# Fitting a nanobody to a Haloferax cupin

The binder covers a surface of short strands and loops, where nonpolar side chains mix with histidines beside an acidic loop. This surface belongs to a cupin type-2 domain-containing protein from Haloferax sulfurifontis, and the binder is a nanobody (VHH).

Target sequence: MVEHAALADLPPVMHASVFETDRPKTVRLRLEAGDEVPAHSHPGFDIVFHVVDGRMELTLDGETHEVAAGELMRFGGDRDISPRAPVDCSAVLVFAPTADD

Starting nanobody: QVQLVESGGGSVQAGGSLRLSCAASGYTISKNINAWFRQAPGKGDERVAVISEVIFMRNYADSVKGRFTISQDNAKNTVYLQMNSLKPEDTALYYCASNLSGFARSKFDNWGQGTQVTVSS

Computed backbone of the complex, before any changes:
Amino acid sequence: MVEHAALADLPPVMHASVFETDRPKTVRLRLEAGDEVPAHSHPGFDIVFHVVDGRMELTLDGETHEVAAGELMRFGGDRDISPRAPVDCSAVLVFAPTADD
Amino acid sequence: QVQLVESGGGSVQAGGSLRLSCAASGYTISKNINAWFRQAPGKGDERVAVISEVIFMRNYADSVKGRFTISQDNAKNTVYLQMNSLKPEDTALYYCASNLSGFARSKFDNWGQGTQVTVSS
């Protein structure tokens, strides 16, 4: 099955699933200035983090990275991640399974 | 109309366990940010646990890490808080909250009435 989506059609919620499939899970993260996502991890996944609007501060295991619109980061899901929004911003996240057994 | 109804509170001795339930109606919990807050007498409220299944995420207050577990059952549209190794300091009104916009307390726009947990020494 082929899915097609436009980011502009997604509801104005913090976490919007872009596609029906969870393999890979694709999420649009939308943050307003001052928003923060508490530290958490995603064991079993590699994460592609693509900022599409604004900019984000992405703290990975206590180390902060600035990610601007048009930039991507890739990291292992075993890290603690905490995105923060210095301005209104959005990103697309892909949760790619690493391996099962 | 979104409605959240808590249950499972009560009195227990220190070291004991309780499981709180928060039954949701008027929305599907699987897409929301769902949280448990507590308010002890004479203190401000504290978010003790939060879950977002959309991003496979759980987070806990330091005061409850390793003792409390948040979970949800999407078929029953219910959020749970398993509380183990309870201490007198855990005595509080526990209430659930839900929203689609963020993790800050001010973002939560749906609140339950609360269920009392009392832990005696």

All structures and outcomes here are computed predictions, and none has been checked by experiment. Numbering is sequential along each chain and follows no antibody scheme. Every replacement is in one of the nanobody's binding loops, CDR1 to CDR3. Each candidate is made from, and compared with, the incumbent, the best design so far.

## 1. Positions 100 and 103

What happens when CDR3 takes both Leu100 to Gly and Phe103 to Trp?

Result: The modelled interaction gets much weaker. Gly100 keeps the backbone hydrogen bond to target Met14 but has no side chain to rest on Val13. Trp103 meets the same target residues as phenylalanine: Met14, His15, Val37 and Pro38. Binder Ile33, Ile55 and Asn59 also lose some packing. Either replacement could be responsible.

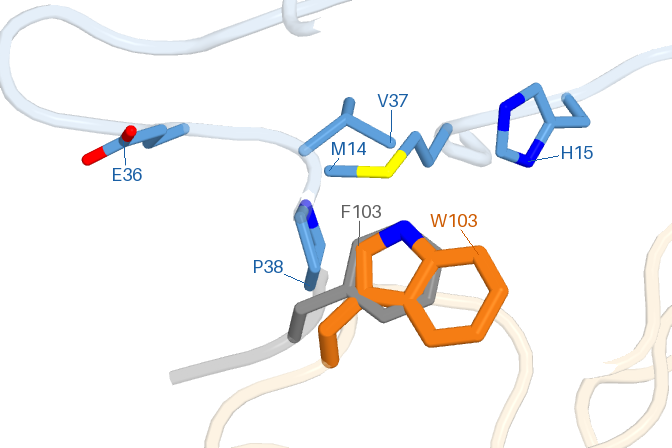
Phe103 to Trp near target Met14, His15, Val37 and Pro38, with the old side chain gray, the new one orange and target residues blue. Dashes in these pictures mark polar contacts in a single prediction; the discussion ignores those that don't recur across predictions.

## 2. Position 101

Does Ser101 to Gly, in CDR3, make a difference?

Result: Predicted binding is about the same. Both residues only graze target Met14 and Asp35, so the serine hydroxyl seems to contribute little.

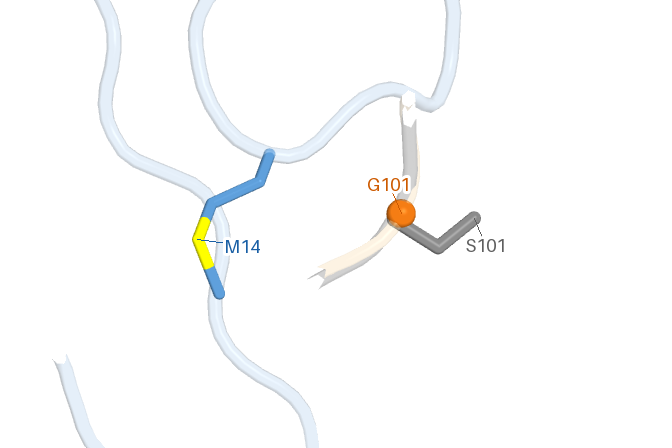
Ser101 to Gly beside target Met14.

## 3. Position 103

How does Phe103 to Pro fare in CDR3?

Result: This is a far poorer predicted binder. Proline still touches target Met14 and Pro38 but misses His15 and Val37, and binder Met57 comes away from Pro38. The small ring probably cannot cover the patch as phenylalanine does.

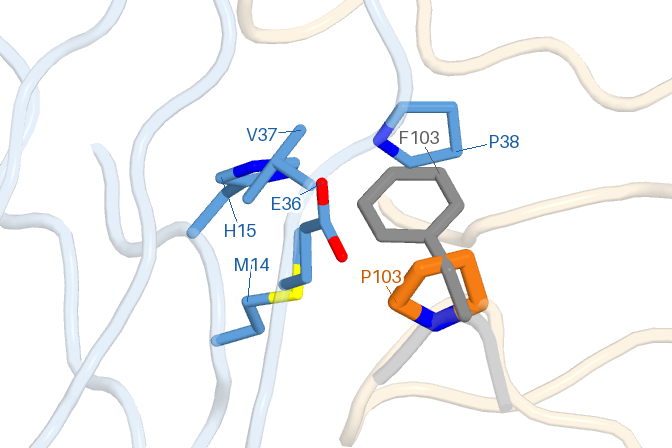
Phe103 to Pro near target Met14, His15, Val37 and Pro38.

## 4. Position 103

What about Phe103 to Gly at the same site?

Result: The modelled interaction gets much weaker, and the nanobody can no longer be placed reliably. Removing the ring that lies against target Met14, His15, Val37 and Pro38 plausibly removes an anchor.

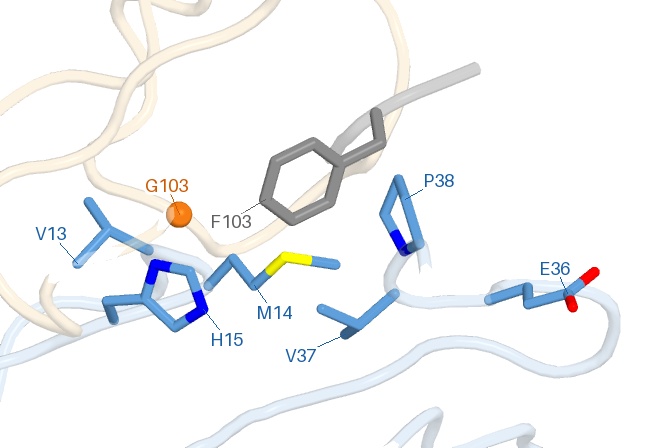
Phe103 to Gly, laid onto the incumbent's pose, near target Met14, His15, Val37 and Pro38.

## 5. Positions 57 and 103

What follows from Met57 to Gln in CDR2 together with Phe103 to Leu in CDR3?

Result: The candidate is a much poorer predicted binder, with an uncertain position on the target. Both original residues press against target Pro38. Glutamine is more polar than methionine and leucine lacks a flat ring, but their effects cannot be separated.

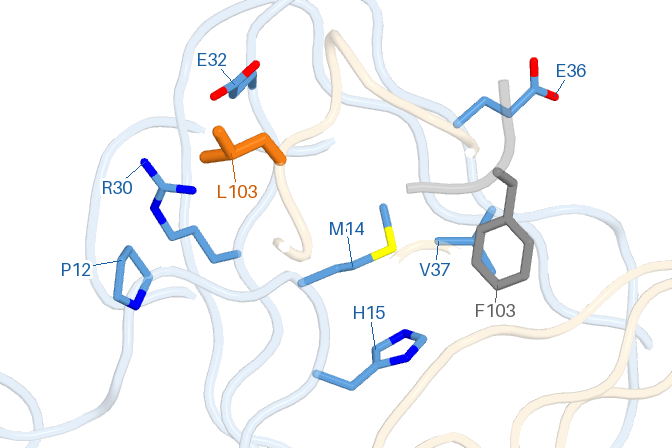
Phe103 to Leu, laid onto the incumbent's pose, near target Met14, His15 and Val37.

## 6. Position 107

How does Lys107 to Asp, in CDR3, affect the complex?

Result: The modelled interaction gets weaker. Lysine forms salt bridges with target Glu32 and Asp35, whereas aspartate puts a negative charge near Asp35. Trading attraction for repulsion is the likely cause.

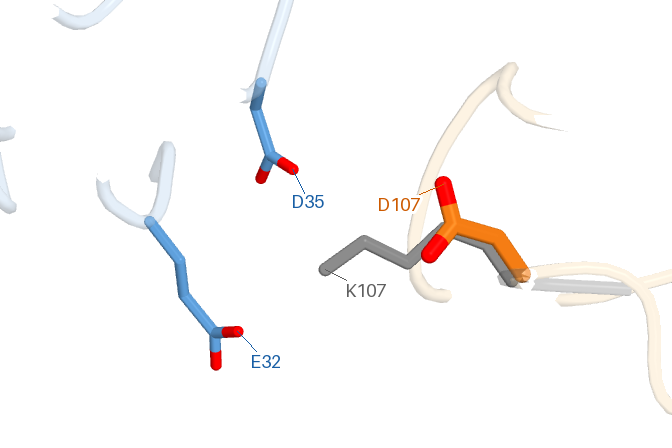
Lys107 to Asp beside target Glu32 and Asp35.

## 7. Position 103

Where does Phe103 to Ser leave the design?

Result: It becomes a far poorer predicted binder, again without a dependable pose. A small polar side chain appears ill suited to the largely nonpolar patch around target Met14, Val37 and Pro38.

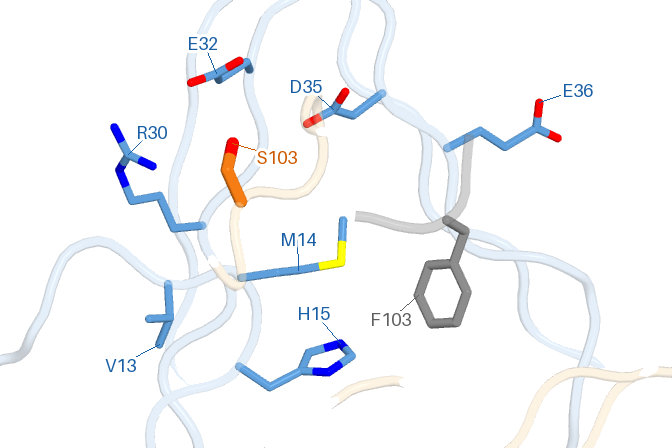
Phe103 to Ser, laid onto the incumbent's pose, near target Met14, His15, Asp35 and Glu36.

## 8. Positions 55 and 57

What comes of pairing Ile55 to Leu with Met57 to Phe in CDR2?

Result: Predicted binding holds roughly level. Leu55 keeps target His15 but gives up Val27, His40, Phe95 and the backbone hydrogen bond to His42. Phe57 adds target Val37 to Pro38 and His40. These and neighbouring gains and losses may cancel. The starting design remains the incumbent.

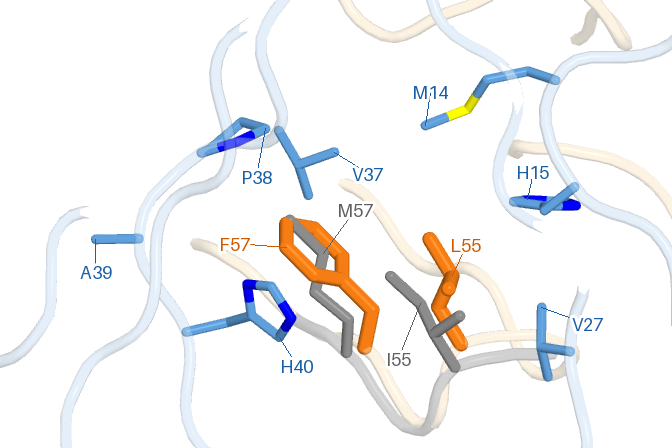
Ile55 to Leu and Met57 to Phe near target His15, Val27, Val37, Pro38 and His40.

## 9. Position 57

What does Met57 to Leu do on its own in CDR2?

Result: The modelled interaction gets stronger, and this candidate becomes the incumbent. Leucine stays against target His40 while leaving Pro38. Binder Ile33 and Ser52 now pack against target His15, while Phe103 leaves it and Ile55 loses target His40 and Phe95. These contacts do not clearly explain the gain, though a compact, less flexible side chain may fit better.

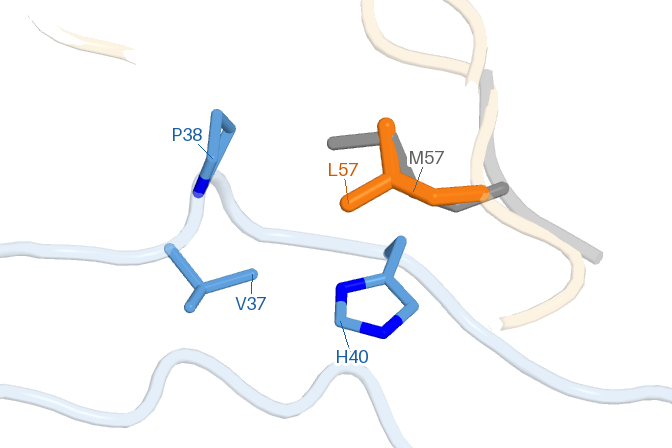
Met57 to Leu near target Val37, Pro38 and His40.

## 10. Positions 32 and 55

How does the incumbent respond to Asn32 to Tyr in CDR1 plus Ile55 to Leu in CDR2?

Result: It becomes a better predicted binder, and both replacements are carried forward. Tyr32 brushes target His15, where asparagine had no lasting contact. Leu55 exchanges target Val27 for Leu29, keeping His15 and the backbone hydrogen bond to His42. Leucine's different branching may suit this nonpolar spot, but neither replacement can take the credit alone.

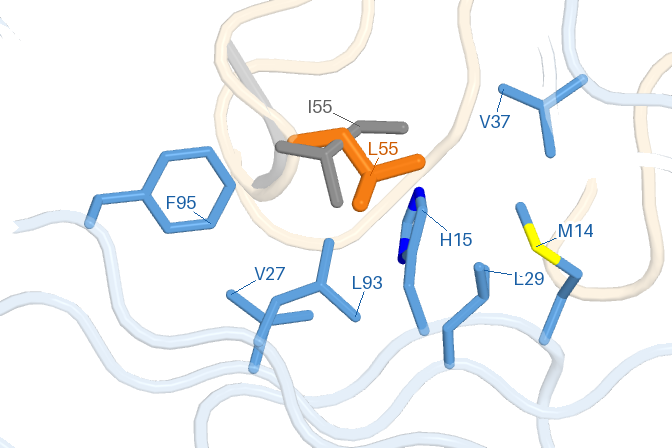
Ile55 to Leu near target His15, Val27 and Leu29.

## 11. Positions 55 and 58

What is the effect of Leu55 to Val with Arg58 to Ser, both in CDR2?

Result: The modelled interaction gets weaker. The shorter valine meets target Val27 instead of Leu29, and serine loses arginine's faint touch on target Ala39 and His40. Target His15 gains packing from binder Phe103 but loses Ile33 and its hydrogen bond with Ser52. The cause could lie with either replacement.

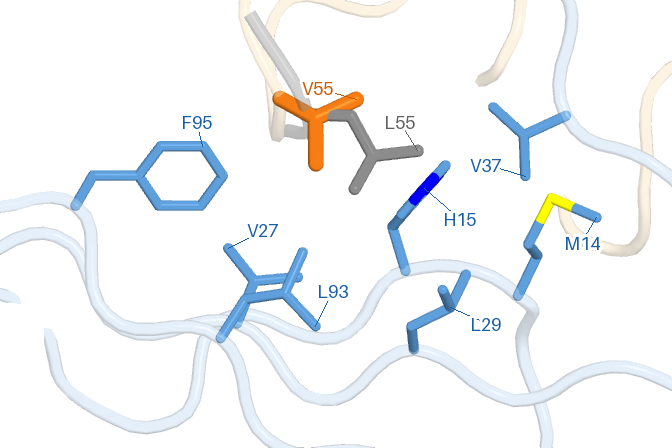
Leu55 to Val near target His15, Val27 and Leu29.

## 12. Position 58

Does Arg58 to Thr, in CDR2, shift the prediction?

Result: Predicted binding is essentially unchanged. Threonine skims target Ala39 and His40 just as arginine does. The charge seems dispensable, which makes Val55 the likelier problem in the previous candidate.

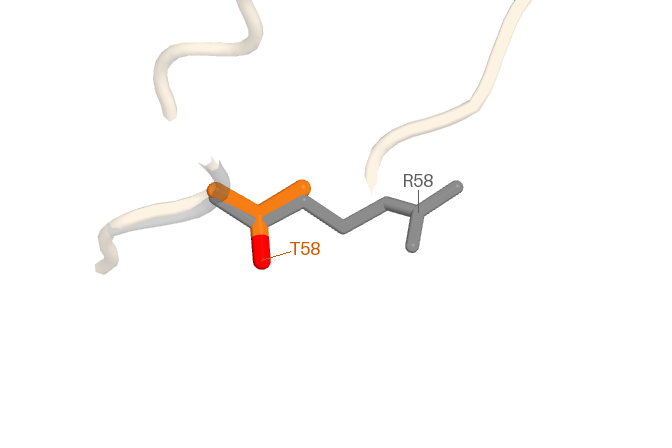
Arg58 to Thr, with no target residue near enough to draw.

## 13. Position 55

How does Leu55 to Trp play out in CDR2?

Result: This is a much poorer predicted binder. Tryptophan keeps leucine's contacts, adds target Val27, Val37, His40 and Leu93, and hydrogen-bonds to His40. The added contacts do not account for the loss. The bulky ring may crowd the site, so touching more of the target need not mean fitting it.

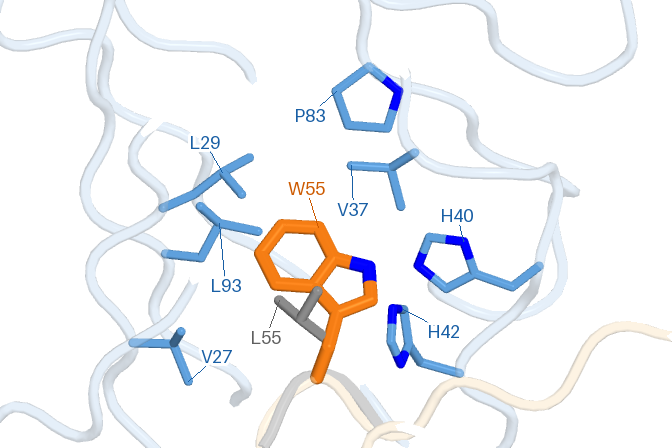
Leu55 to Trp among target Val27, Leu29, Val37, His40, His42 and Leu93.

## 14. Position 56

What happens with Phe56 to Leu, next door in CDR2?

Result: The modelled interaction gets stronger, and Leu56 joins the incumbent. Both side chains lie against target Lys25, His42, Phe45 and Phe95, so the contacts leave the gain unexplained. Leucine may settle among those rings more easily while remaining nonpolar.

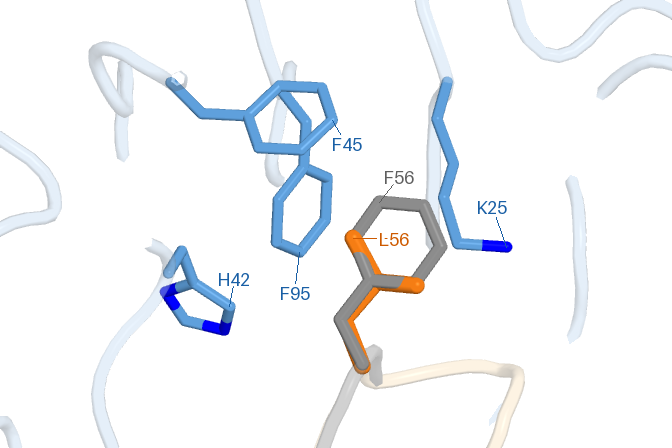
Phe56 to Leu among target Lys25, His42, Phe45 and Phe95.

## 15. Position 54

What does Val54 to Leu bring to CDR2?

Result: Predicted binding stays about level, so valine remains. Leucine keeps target His15 and the backbone hydrogen bond to Lys25 but loses Ala16 and Val27, which suggests that this packing has some leeway.

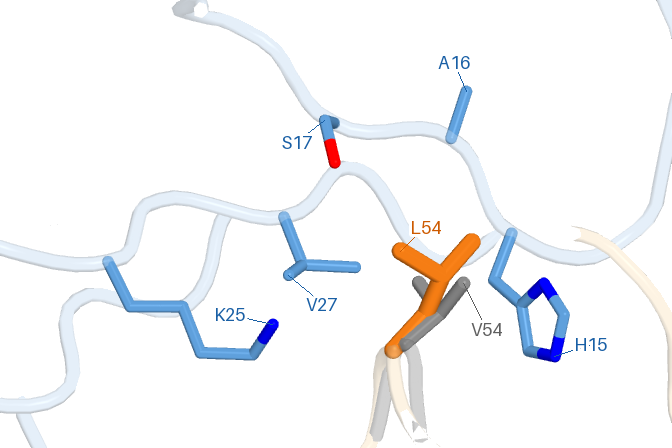
Val54 to Leu near target His15, Ala16, Lys25 and Val27.

## 16. Position 33

Does Ile33 to Thr, in CDR1, alter the outcome?

Result: The modelled interaction is about as strong as before, and the incumbent stands. Packing against target His15 gives way to a hydrogen bond with it. Histidine can support either kind of contact, so the trade may be even.

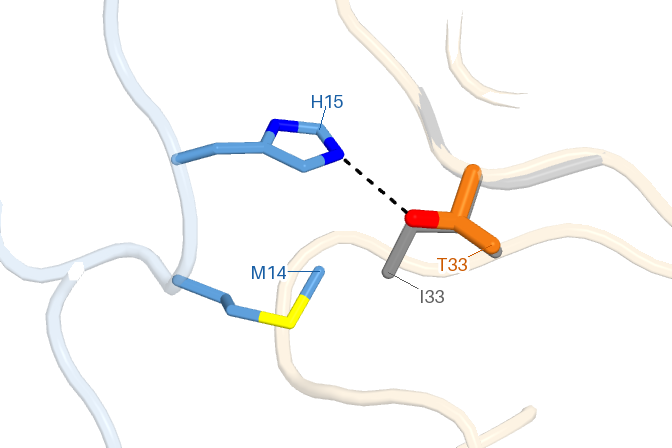
Ile33 to Thr beside target Met14 and His15.

## 17. Positions 52 and 103

How do Ser52 to Met in CDR2 and Phe103 to Trp in CDR3 fare together?

Result: They make a poorer predicted binder. Met52 packs against target His15 but cannot supply serine's hydrogen bond. Trp103 spreads onto target His15, Asp35 and Glu36, hydrogen-bonding to His15 and, through backbone, to Asp35. Meanwhile, binder Leu55 loses target Leu29 and its bond to His42. The added bulk may unseat CDR2, though neither replacement is isolated.

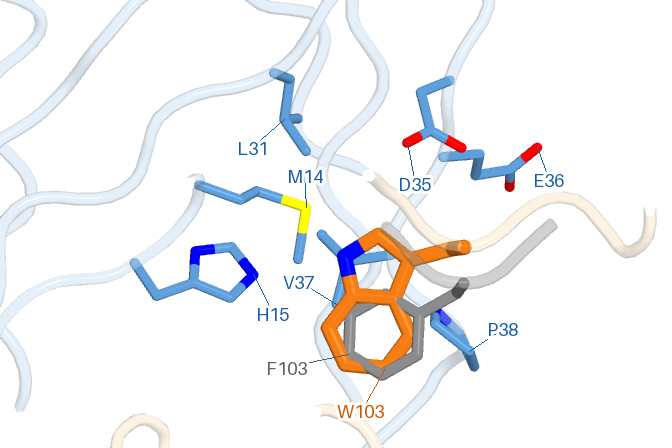
Phe103 to Trp near target Met14, His15, Asp35, Glu36, Val37 and Pro38.

## 18. Positions 33 and 100

What results from Ile33 to Gln in CDR1 alongside Leu100 to Phe in CDR3?

Result: The modelled interaction gets far weaker. Gln33 keeps target His15, hydrogen-bonds to it and also reaches Met14. Phe100 retains leucine's packing on target Val13 and its backbone bond to Met14. The contacts reveal neither the cause nor which replacement is responsible.

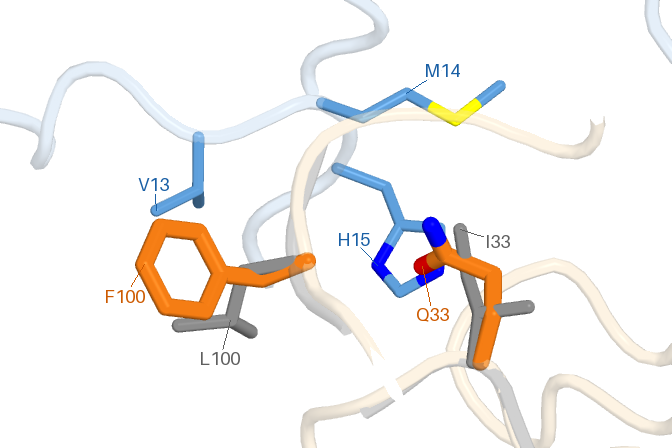
Ile33 to Gln and Leu100 to Phe near target Val13, Met14 and His15.

## 19. Position 100

What does Leu100 to Met do in CDR3?

Result: Predicted binding hardly moves, so leucine stays. Methionine, similarly sized and nonpolar, preserves the packing on target Val13 and the backbone bond to Met14. Binder Glu53 gains a backbone hydrogen bond to target Lys25 without evident benefit.

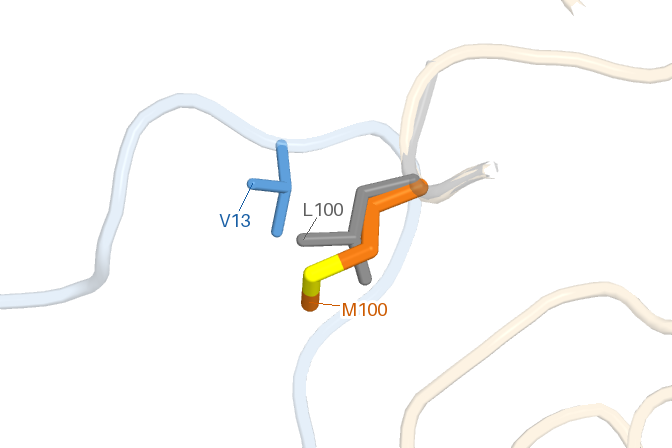
Leu100 to Met beside target Val13.

## The resulting design

Candidate 14 is the best overall, carrying Asn32 to Tyr, Ile55 to Leu, Phe56 to Leu and Met57 to Leu. It is a far better predicted binder than the start, with a confidently modelled interface.

Final nanobody: QVQLVESGGGSVQAGGSLRLSCAASGYTISKYINAWFRQAPGKGDERVAVISEVLLLRNYADSVKGRFTISQDNAKNTVYLQMNSLKPEDTALYYCASNLSGFARSKFDNWGQGTQVTVSS

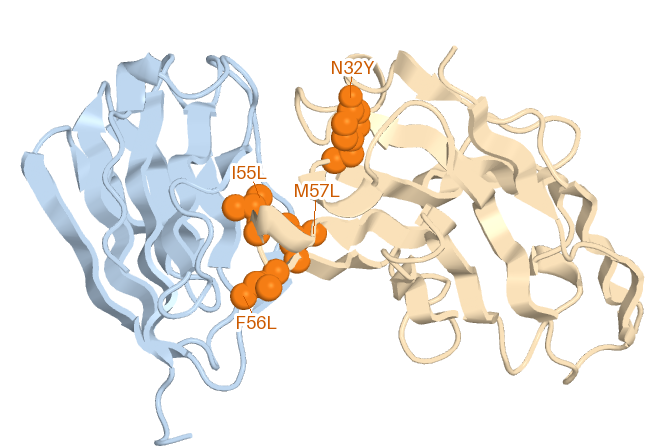
The final complex, with the target pale blue, the binder pale orange and side chains that differ from the start as orange spheres.

## What this target wants

The predictions favor medium-sized nonpolar side chains in CDR2: leucine at 55 against target His15 and Leu29, at 56 against Phe45 and Phe95, and at 57 against His40. The gains at 56 and 57 appear individually, while the gain with Leu55 comes together with Tyr32. The favored design also keeps hydrogen bonds from binder Ser52 to target His15 and from binder Asn59 to the backbone of target Ala39.

In CDR3, the predictions favor phenylalanine at 103 over target Met14, Val37 and Pro38, a positive charge at 107 facing Glu32 and Asp35, and leucine or methionine at 100 against Val13. Binder positions 33, 54, 58 and 101 each tolerate a modest replacement.

They disfavor small residues at 103, a negative charge at 107 and tryptophan at 55. Tryptophan at 103, tried only in combination, also appears only in poorer predicted binders.